Fitting a two-helix binder to a greasy groove with a charged rim

The target is an SCP2 domain-containing protein from Anaeromyxobacter, and the binder is a minibinder of 65 residues. SCP2 domains are best known for binding lipids. The site poses two chemical problems at once. Its floor is greasy, lined by target residues such as Phe90, Leu122, Met127, Trp131 and Leu133, and wants to be covered by nonpolar side chains. Its rim is polar and positively charged, with Lys101, Arg103, Lys105 and Arg149 close to a strand whose backbone can take part in hydrogen bonds. A binder has to satisfy both without sacrificing one for the other.

Structures and outcomes alike are computed here: each result is a predicted change in binding, and nothing has been measured.

Target sequence: MSTASYEALKKFFETSAAARKATRPLHDAAEVALQLDGGPAHFKVEGGKAQVHEGPAVNPDFTLHLPDGAVKRITSLPSDDVGEFGVEFFKLVLEKDPALKARVKIDAPTGQLLSHGYLSVLAQGGMKVTWWLLKNGVKNPKAAIDRLRHG
Starting binder, the first template: DAKDFEDMSKKELREYADDAVDAYNDLVEELGDDEENREVISEALILVVFILIGVKEMIREKDAQ

The predicted pose of the binder on its target:
């Protein structure tokens, strides 16, 4: 059954300039499991274009857990800049409120992730995410990693 | 904001990246390969990759000045 979060996320990945730019490097075999509050969905690349569908992934590269609050933060961000989405996503990973907290689980071997193009996706956000950490006083990256342990 | 970015030396940026890698390796060594730790380790790896990319680009910008 479709939900508002599913529909918002599908629209975001299939039509947003930032999402199309970020996902352009992905291989046609790339697939992500999306665990949403309303039930499973998945992202895949079809004909070189990002697509989101209902139902579980078949061979996910990784699993992304997004509560409704996280979906709203991502899909409502008024930006076309991939780096700003990288910052917003990582803020959600560091969130402690379960209504907002994103979680990530890598399912595939590193070689598959590299061949599917995920390093190029992350490269588009790396400088803004790092700048955000430094600007917010995270001068010791161990503290950021420690925060992940307790969340 | 931009001043904080510009105030770090190349050496300090390299040390920040090294510290991130060391912290990640320590986390993996401590937590091991249990399913319940897969999310934390995955998230830490993504953070470290962001940091490595960001530091590399910041150093490139300093070299271009």
């Amino acid at each position: 059954m479709s939900t508002a979060s599913y529909e918002a996320l599908k629209k975001f990945f299939e039509t947003s300039a930032a999402a199309r730019k970020a996902t352009r490097p992905l291989h046609d075999a790339a697939e992500v499991a999306l665990q949403l509050d309303g039930g499973p969905a998945h992202f895949k690349v079809e004909g070189g274009k990002a697509q989101v569908h209902e139902g579980p992934a078949v061979n996910p590269d990784f699993t992304l857990h997004l509560p409704d609050g996280a979906v709203k933060r991502i899909t409502s961000l008024p930006s076309d800049d991939v780096g700003e989405f990288g910052v917003e996503f990582f803020k959600l990973v560091l969130e402690k409120d379960p209504a907002l907290k994103a979680r990530v689980k890598i399912d595939a071997p590193t070689g598959q992730l590299l061949s599917h193009g995920y390093l190029s996706v992350l490269a588009q956000g790396g400088m803004k995410v790092t700048w955000w950490l430094l600007k917010n006083g995270v001068k010791n990256p161990k503290a950021a990693i420690d925060r992940l342990r307790h969340g | 904001d931009a001043k904080d970015f510009e105030d770090m030396s190349k050496k300090e940026l390299r040390e920040y990246a090294d510290d991130a890698v060391d912290a990640y390796n320590d986390l993996v060594e401590e937590l091991g390969d249990d399913e319940e730790n897969r999310e934390v380790i995955s998230e830490a790896l993504i953070l470290v990759v962001f940091i490595l990319i960001g530091v590399k680009e910041m150093i490139r910008e300093k070299d271009a000045q």

The binder's helix 1 lies near the target's Pro141, Ile145 and Arg149, while helix 2 runs across the groove and along the strand. Each variant below is compared with the current template. It becomes the new template only if it is predicted to bind better; otherwise its replacements are dropped.

Is the variant with Phe50 to Ala and Gly54 to Gln a poorer binder of the target than the template? Yes, a far poorer one by prediction. Phe50, in the middle of helix 2, lies against the target's Phe90, Leu122 and Val129, and its backbone hydrogen-bonds to Thr130. Gly54, one turn on, only grazes Gly126, Met127 and Thr130. The variant has no dependable modelled placement, so its new contacts can't be read. A likely reason is that Ala is too small to cover the greasy surface Phe50 covered, though the bulkier Gln54 may share the blame.

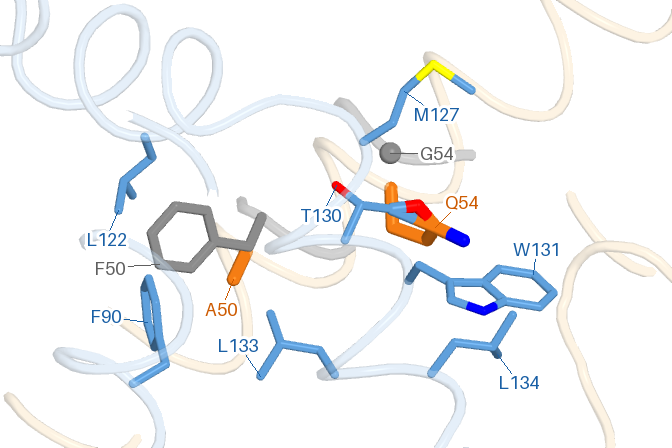
Phe50 to Ala and Gly54 to Gln, with the old side chains in gray, the new ones in orange and target residues including Phe90, Leu122 and Thr130 in blue. Only one of the repeated predictions is pictured each time, with dashes for its possible hydrogen bonds; a bond that most other predictions lack is treated as absent in the text.

If Glu43 to Lys and Leu47 to Met were the only differences from the template, would binding remain the same? No, it would be expected to fall sharply. Glu43, on helix 2, touches the target's Val93, Val104 and Leu148, and its side chain hydrogen-bonds to the backbone of Val104. Leu47 sits one turn further along, against Phe90, Leu133 and Ala144. The model can't place this variant reliably either. Lys43 would bring a positive charge towards a rim that already holds Arg103 and Lys101, which probably hurts; the share due to Met47 is unknown.

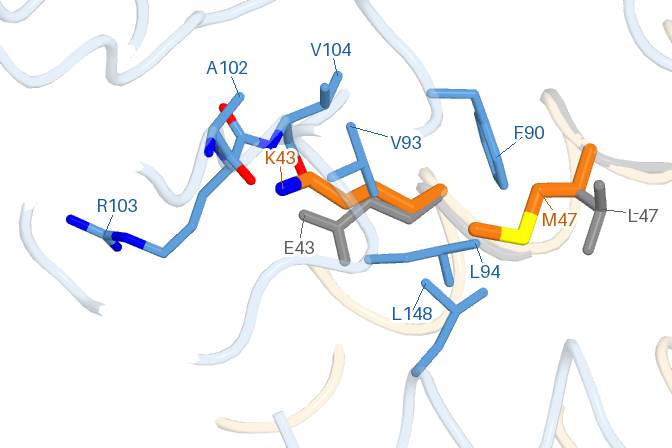
Glu43 to Lys and Leu47 to Met, laid onto the earlier design's pose, near the target's Phe90, Arg103, Val104 and Leu148.

Is binding to the target diminished in the variant with Glu30 to Asp and Glu43 to Met? Yes, the prediction is a large loss. Glu30, on helix 1, forms a salt bridge with the target's Arg149, and the shorter Asp30 merely brushes it. Met43 keeps contact with Val93 but loses Val104, Leu148 and the hydrogen bond to the strand. Elsewhere, Leu47 trades Phe90 for Ile145, and Tyr16 loses its hydrogen bond to the backbone of Val138. The inference is that lost polar pairing costs more than Met's greasiness returns, with the two positions unseparated.

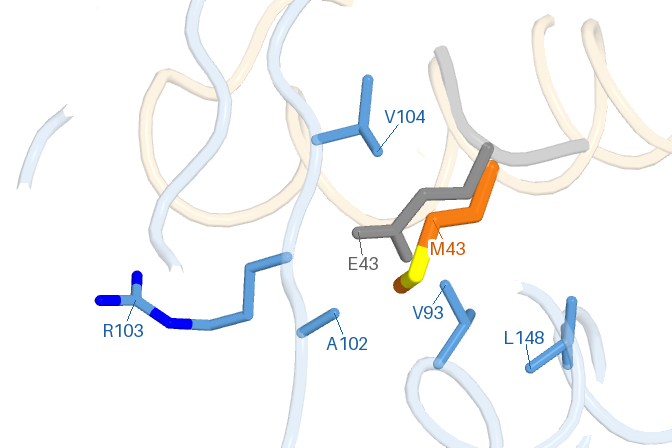
Glu43 to Met, near the target's Val93, Arg103, Val104 and Leu148.

Should Asp1 to Gly and Glu43 to Asp go into the affinity-maturation round? No; together they are predicted to undermine binding badly. Asp1, in the loop at the start of the chain, has no lasting contact with the target, so attention falls on position 43. Asp43 keeps the negative charge but is one carbon shorter than Glu. That may leave it short of the strand, although with no trustworthy placement for the variant this remains a guess.

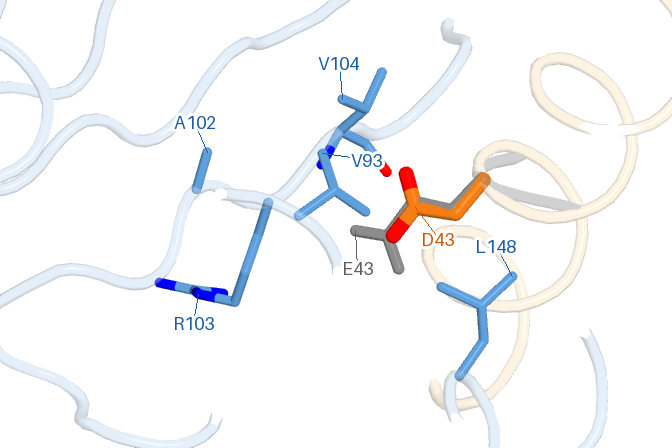
Glu43 to Asp, laid onto the earlier design's pose, near the target's Val93, Arg103, Val104 and Leu148.

Is the variant with Asp1 to Asn and Ala44 to Gly a poorer binder than the template? No, it is predicted to be about equivalent, so the template stays as it is. Asn1 now skims the target's Lys135. On helix 2, Ala44 rests on Ile145, whereas Gly44 just grazes Ile145 and Leu148. Ala23 and Leu47 both pick up Ile145, while Leu47 gives up Leu133. Ala44 offers only a small side chain, so little contact is there to lose.

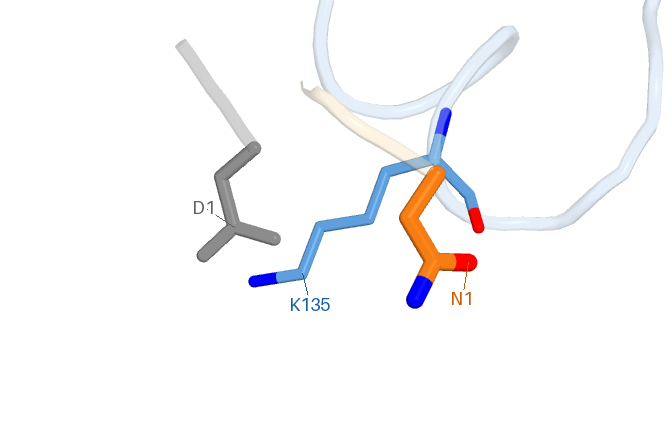
Asp1 to Asn, with the old binder laid onto the new pose, near the target's Lys135.

If Val40 to His and Val49 to Ile were the only differences from the template, would binding remain the same? No, it would be expected to decrease, plainly though not drastically. Both positions are on helix 2. His40 keeps Val40's contact with the target's Arg149 and adds a hydrogen bond to the backbone of Leu148. Ile49 stays against Leu122, as Val49 did. On paper nothing is lost, so the contacts don't explain the drop.

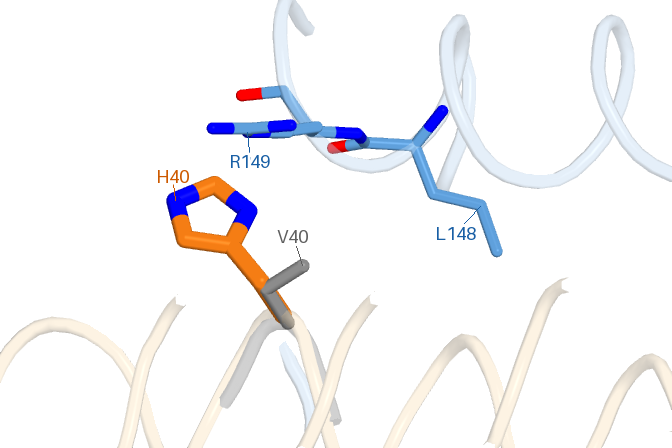
Val40 to His, near the target's Leu148 and Arg149.

Is binding diminished in the variant with Leu47 to Trp, Phe50 to Trp and Glu57 to Lys? Yes, heavily, according to the prediction. The binder settles in a different pose. Trp47 meets the target's Pro141 and Ile145 instead of Phe90, Leu133 and Ala144; Trp50 meets Thr130, Leu133 and Leu134; and Lys57 loses the contact that Glu57 made with Met127. Two large aromatic rings may be too bulky for the original fit, but three replacements moved together and none can be singled out.

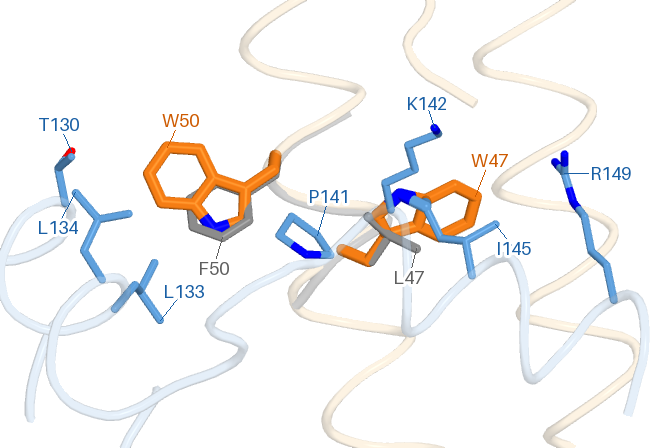
Leu47 to Trp and Phe50 to Trp, with the old binder laid onto the new pose, near the target's Thr130, Leu133, Pro141 and Ile145.

Should Asp19 to Phe, Glu39 to Leu and Phe50 to Tyr go into the affinity-maturation round? No; the computed binding is far weaker. In the template, Asp19 on helix 1 touches the target's Pro141, Glu39 on helix 2 forms a salt bridge with Arg103, and Phe50 covers the greasy floor. No reliable pose emerges for the variant. Leu39 can't pair with Arg103's charge, and Tyr50 would carry a polar hydroxyl into nonpolar surroundings; either could contribute.

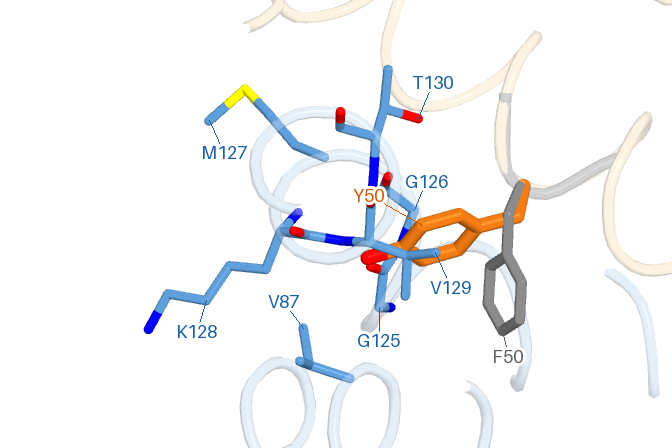
Phe50 to Tyr, laid onto the earlier design's pose, near the target's Gly126, Val129 and Thr130.

Is the variant with Tyr16 to Gln and Ser42 to Phe a poorer binder than the template? Yes, much poorer by prediction. On helix 1, Tyr16 lies against the target's Leu134, Lys139 and Pro141 and hydrogen-bonds to the backbone of Val138; Gln16 only skims Pro141. On helix 2, Ser42 hydrogen-bonds to the backbone of Ile106. Phe42 gives that up for contact with Ile106, Leu113 and Leu122, and the pose shifts. Arg38 and Glu39 lose their contacts with Lys105 and Arg103. Swapping a small polar residue for a large ring beside the strand may have pushed the helix aside.

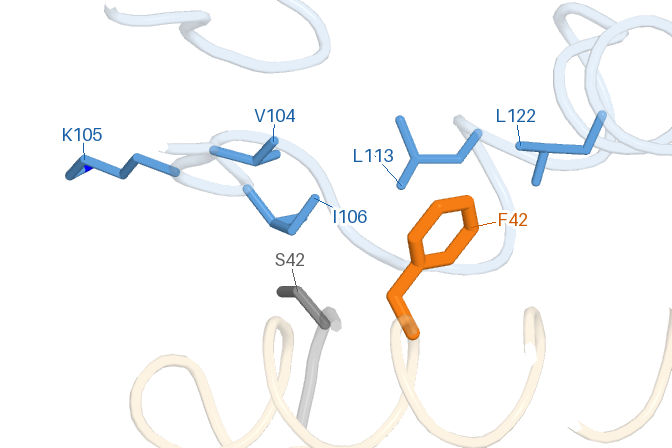
Ser42 to Phe, near the target's Val104, Ile106, Leu113 and Leu122.

If Arg38 to Lys, Ile53 to Phe and Gly54 to Leu were the only differences from the template, would binding remain the same? No, it would be expected to drop steeply. Arg38 touches the target's Lys105 and hydrogen-bonds to the backbone of Ile106, while Ile53 fits against Leu122, Ala123 and Gly126. The variant can't be placed with any assurance. Phe53 and Leu54 both add bulk where helix 2 runs close to the target, which is one plausible reason.

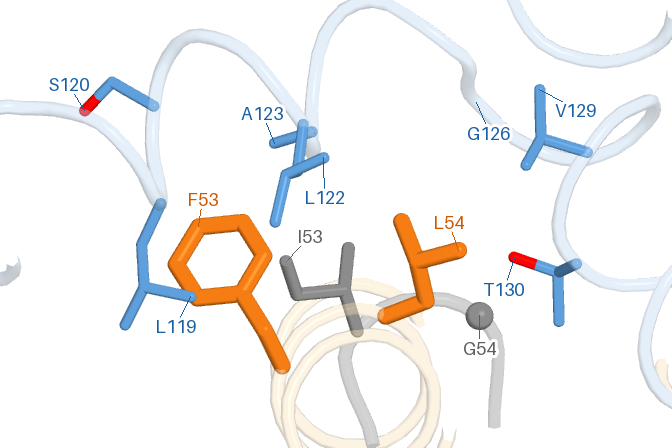
Ile53 to Phe and Gly54 to Leu, near the target's Leu122, Ala123, Gly126 and Thr130.

Is binding diminished in the variant with Tyr16 to Leu and Ser42 to Gly? Yes, and the predicted loss is large. Leu16 is greasy but cannot make Tyr16's side-chain hydrogen bond to the target's Val138 backbone, and Gly42 has no side chain with which to reach Ile106. Losing both polar links may explain the result, though the modelled pose is too uncertain to confirm it.

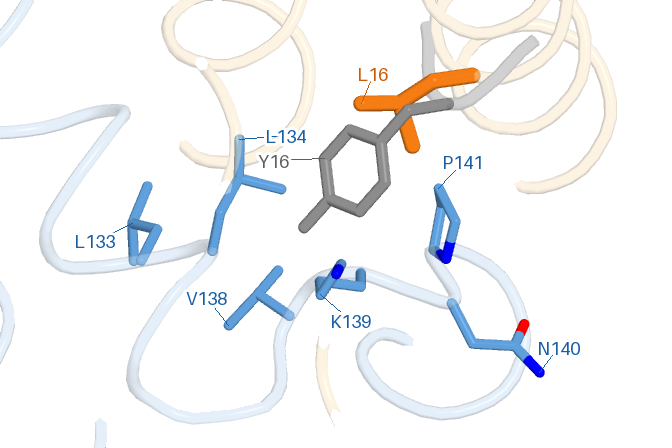
Tyr16 to Leu, near the target's Leu134, Val138, Lys139 and Pro141.

Should Asp1 to Ser and Glu57 to Gln go into the affinity-maturation round? Yes; they are predicted to improve binding, and both are carried forward in a new template. Ser1, like Asp1, has no lasting contact. Gln57, towards the end of helix 2, keeps Glu57's place against the target's Met127. Leu31 gains Ile106, Val48 gains Ile145 and Ile51 gains Pro141, while Tyr16 loses its hydrogen bond to Val138. A neutral side chain may suit the surroundings of Met127 better than a charged one, but the pair was not split.

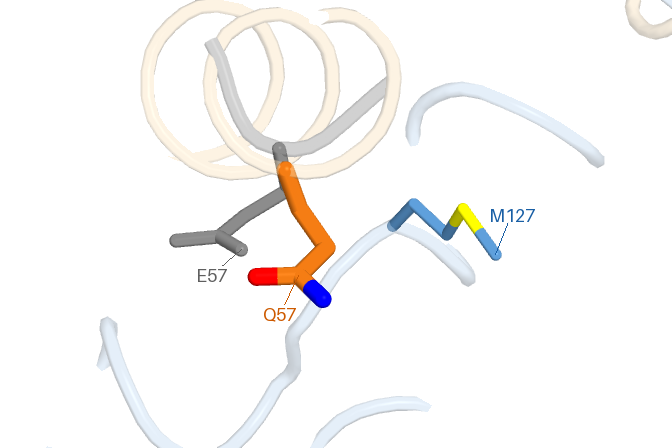
Glu57 to Gln, near the target's Met127.

Is the variant with Val28 to Asn, Arg38 to Gly and Leu47 to Asn a poorer binder than this new template? Yes, far poorer by prediction, and its pose is different. Asn28, on helix 1, gains a hydrogen bond to the backbone of the target's Val104. Gly38 loses Lys105 and Ile106 and just brushes Lys101. Asn47 leaves Phe90, Leu133, Ala144 and Leu148 for Pro141 and Ile145. Polar Asn is a poor match for the greasy surface Leu47 covered, which may be part of the cause.

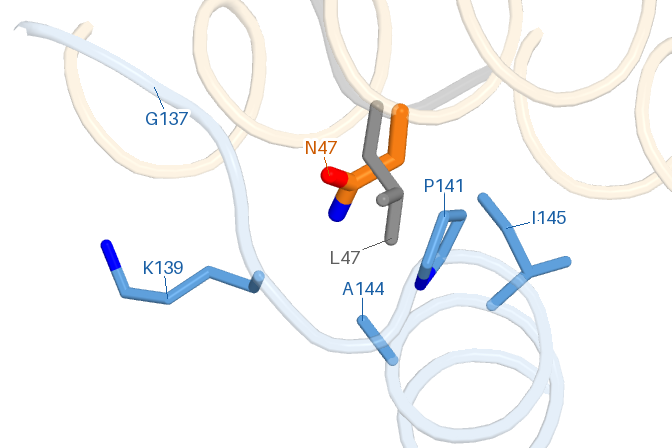
Leu47 to Asn, with the old binder laid onto the new pose, near the target's Pro141, Ala144 and Ile145.

If Asp19 to Leu, Glu43 to Val and Ile53 to Leu were the only differences from the template, would binding remain the same? No, a large decrease is expected. Leu19 still touches the target's Pro141, and Leu53 still covers Leu122 and Ala123, adding Leu119 and giving up Gly126. Val43 keeps Val93 and Val104 and gains Leu148, but loses the salt bridge Glu43 made with Arg103 and its hydrogen bond to the backbone of Val104. Those lost polar links are the clearest deficit, even with a new salt bridge from Glu35 to Lys105.

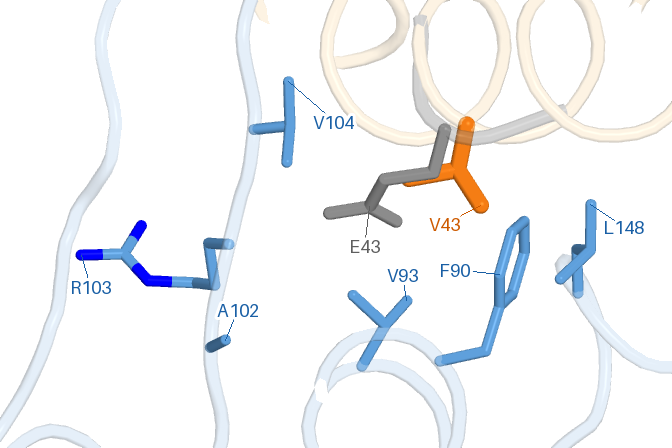
Glu43 to Val, near the target's Val93, Arg103, Val104 and Leu148.

Is binding diminished in the variant with Phe5 to Tyr, Leu45 to Phe and Phe50 to Val? No; it is predicted to be enhanced, and all three replacements join the template. Tyr5, in the loop before helix 1, keeps the target's Trp131 and swaps Leu134 for Met127. Phe45 lies against Ile106, which Leu45 only grazed. Val50 holds on to Phe90, Leu122 and Val129 but loses Gly86 and, in this model, the backbone hydrogen bond to Thr130. The broader reach of Phe45 may help, though the three are not separated.

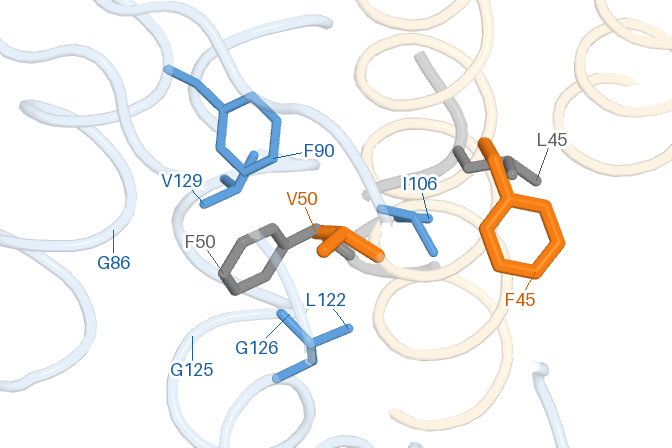
Leu45 to Phe and Phe50 to Val, near the target's Phe90, Ile106, Leu122 and Val129.

Should Leu47 to Tyr and Gln57 to Leu go into the affinity-maturation round? No; they are predicted to undermine binding severely, and the pose changes. Tyr47 drops the target's Phe90 and Leu133 and only skims Val138 and Ile145. Gln57 had hydrogen-bonded to the backbone of Ala123 and Met127, and Leu57 has no lasting contact. Leu cannot replace those side-chain hydrogen bonds, and Tyr47 is larger and more polar than Leu; either may matter.

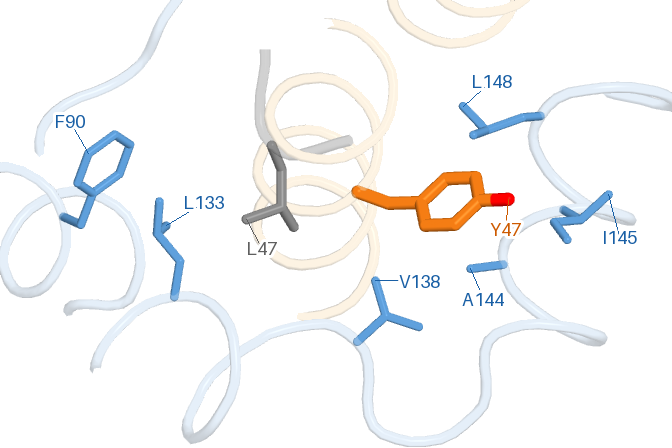
Leu47 to Tyr, near the target's Phe90, Leu133, Val138 and Ile145.

Is the variant with Leu27 to Tyr and Leu47 to Asn a poorer binder than the template? Yes, a far poorer one by prediction, again in a different pose. On helix 1, Leu27 touches the target's Ile145 and Arg149, whereas Tyr27 touches Leu148. Asn47 finds a hydrogen bond to the backbone of Val138 but abandons Phe90 and Leu133. That one polar contact seems not to repay the lost greasy cover, though Tyr27 may also play a part.

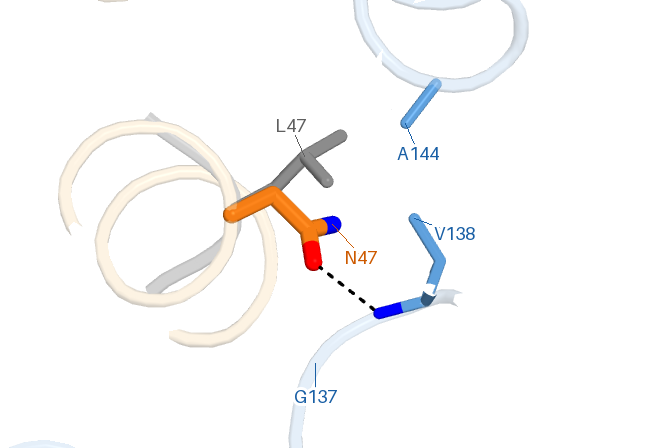
Leu47 to Asn, with the old binder laid onto the new pose, near the target's Val138 and Ala144.

If Ile46 to Phe and Val49 to Ser were the only differences from the template, would binding remain the same? No, it would be expected to increase, and both replacements are kept. On helix 2, Phe46 retains Ile46's contacts with the target's Phe90, Val104 and Ile106 and adds Phe62. Ser49 only grazes Leu119 and Leu122, where Val49 sat firmly on Leu122. Tyr16 and Glu39 each lose a hydrogen bond. The larger ring at 46 probably outweighs these losses, while the effect of Ser49 alone is unknown.

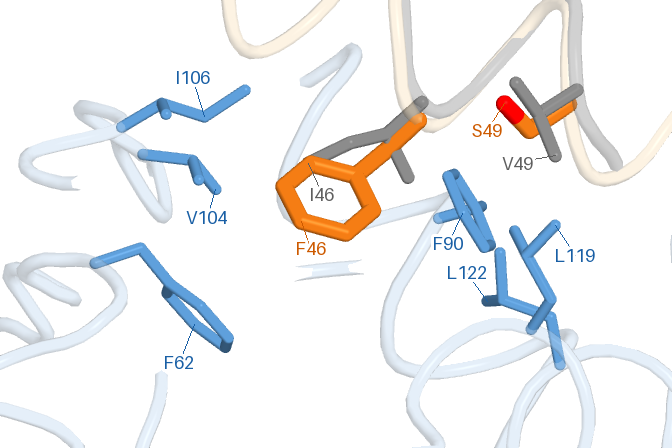
Ile46 to Phe and Val49 to Ser, near the target's Phe62, Phe90, Val104, Ile106 and Leu122.

This last template is the overall best, and it is predicted to bind far better than the starting design. It carries Asp1 to Ser, Phe5 to Tyr, Leu45 to Phe, Ile46 to Phe, Val49 to Ser, Phe50 to Val and Glu57 to Gln.

Best binder sequence: SAKDYEDMSKKELREYADDAVDAYNDLVEELGDDEENREVISEAFFLVSVILIGVKQMIREKDAQ

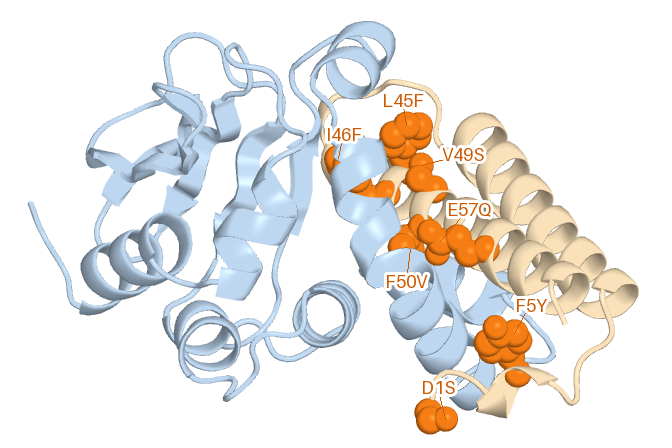
The whole final complex, with the target in pale blue, the binder in pale orange and the side chains that differ from the start as orange spheres.

What does this target want from a binder? The predictions favor Glu at position 43, reaching the strand at Val104 and the positive charges beside it. Lys, Met, Asp and Val there all came with large predicted losses, each alongside another replacement. They also favor Leu at 47, over Phe90 and Leu133: Met, Trp, Tyr and Asn all appeared in much weaker variants.

Around this core, Phe at 45 and 46 extends greasy cover towards Ile106 and Phe62, and Val at 50 appears in a better variant where Ala, Trp and Tyr appear in far worse ones. Gln at 57 can hydrogen-bond to the backbone near Met127, which Leu cannot. Tyr16, Arg38 and Ser42 are best kept for their links to the target's backbone, although changes there were never tested alone. Position 1 has little contact to offer, and Ala44 to Gly looks tolerable.

What to avoid, on these predictions, is a positive charge or a purely greasy side chain at 43, a polar or oversized one at 47, and added bulk at 53 and 54. The advice on 53 and 54 is the least certain, because those replacements always came in company.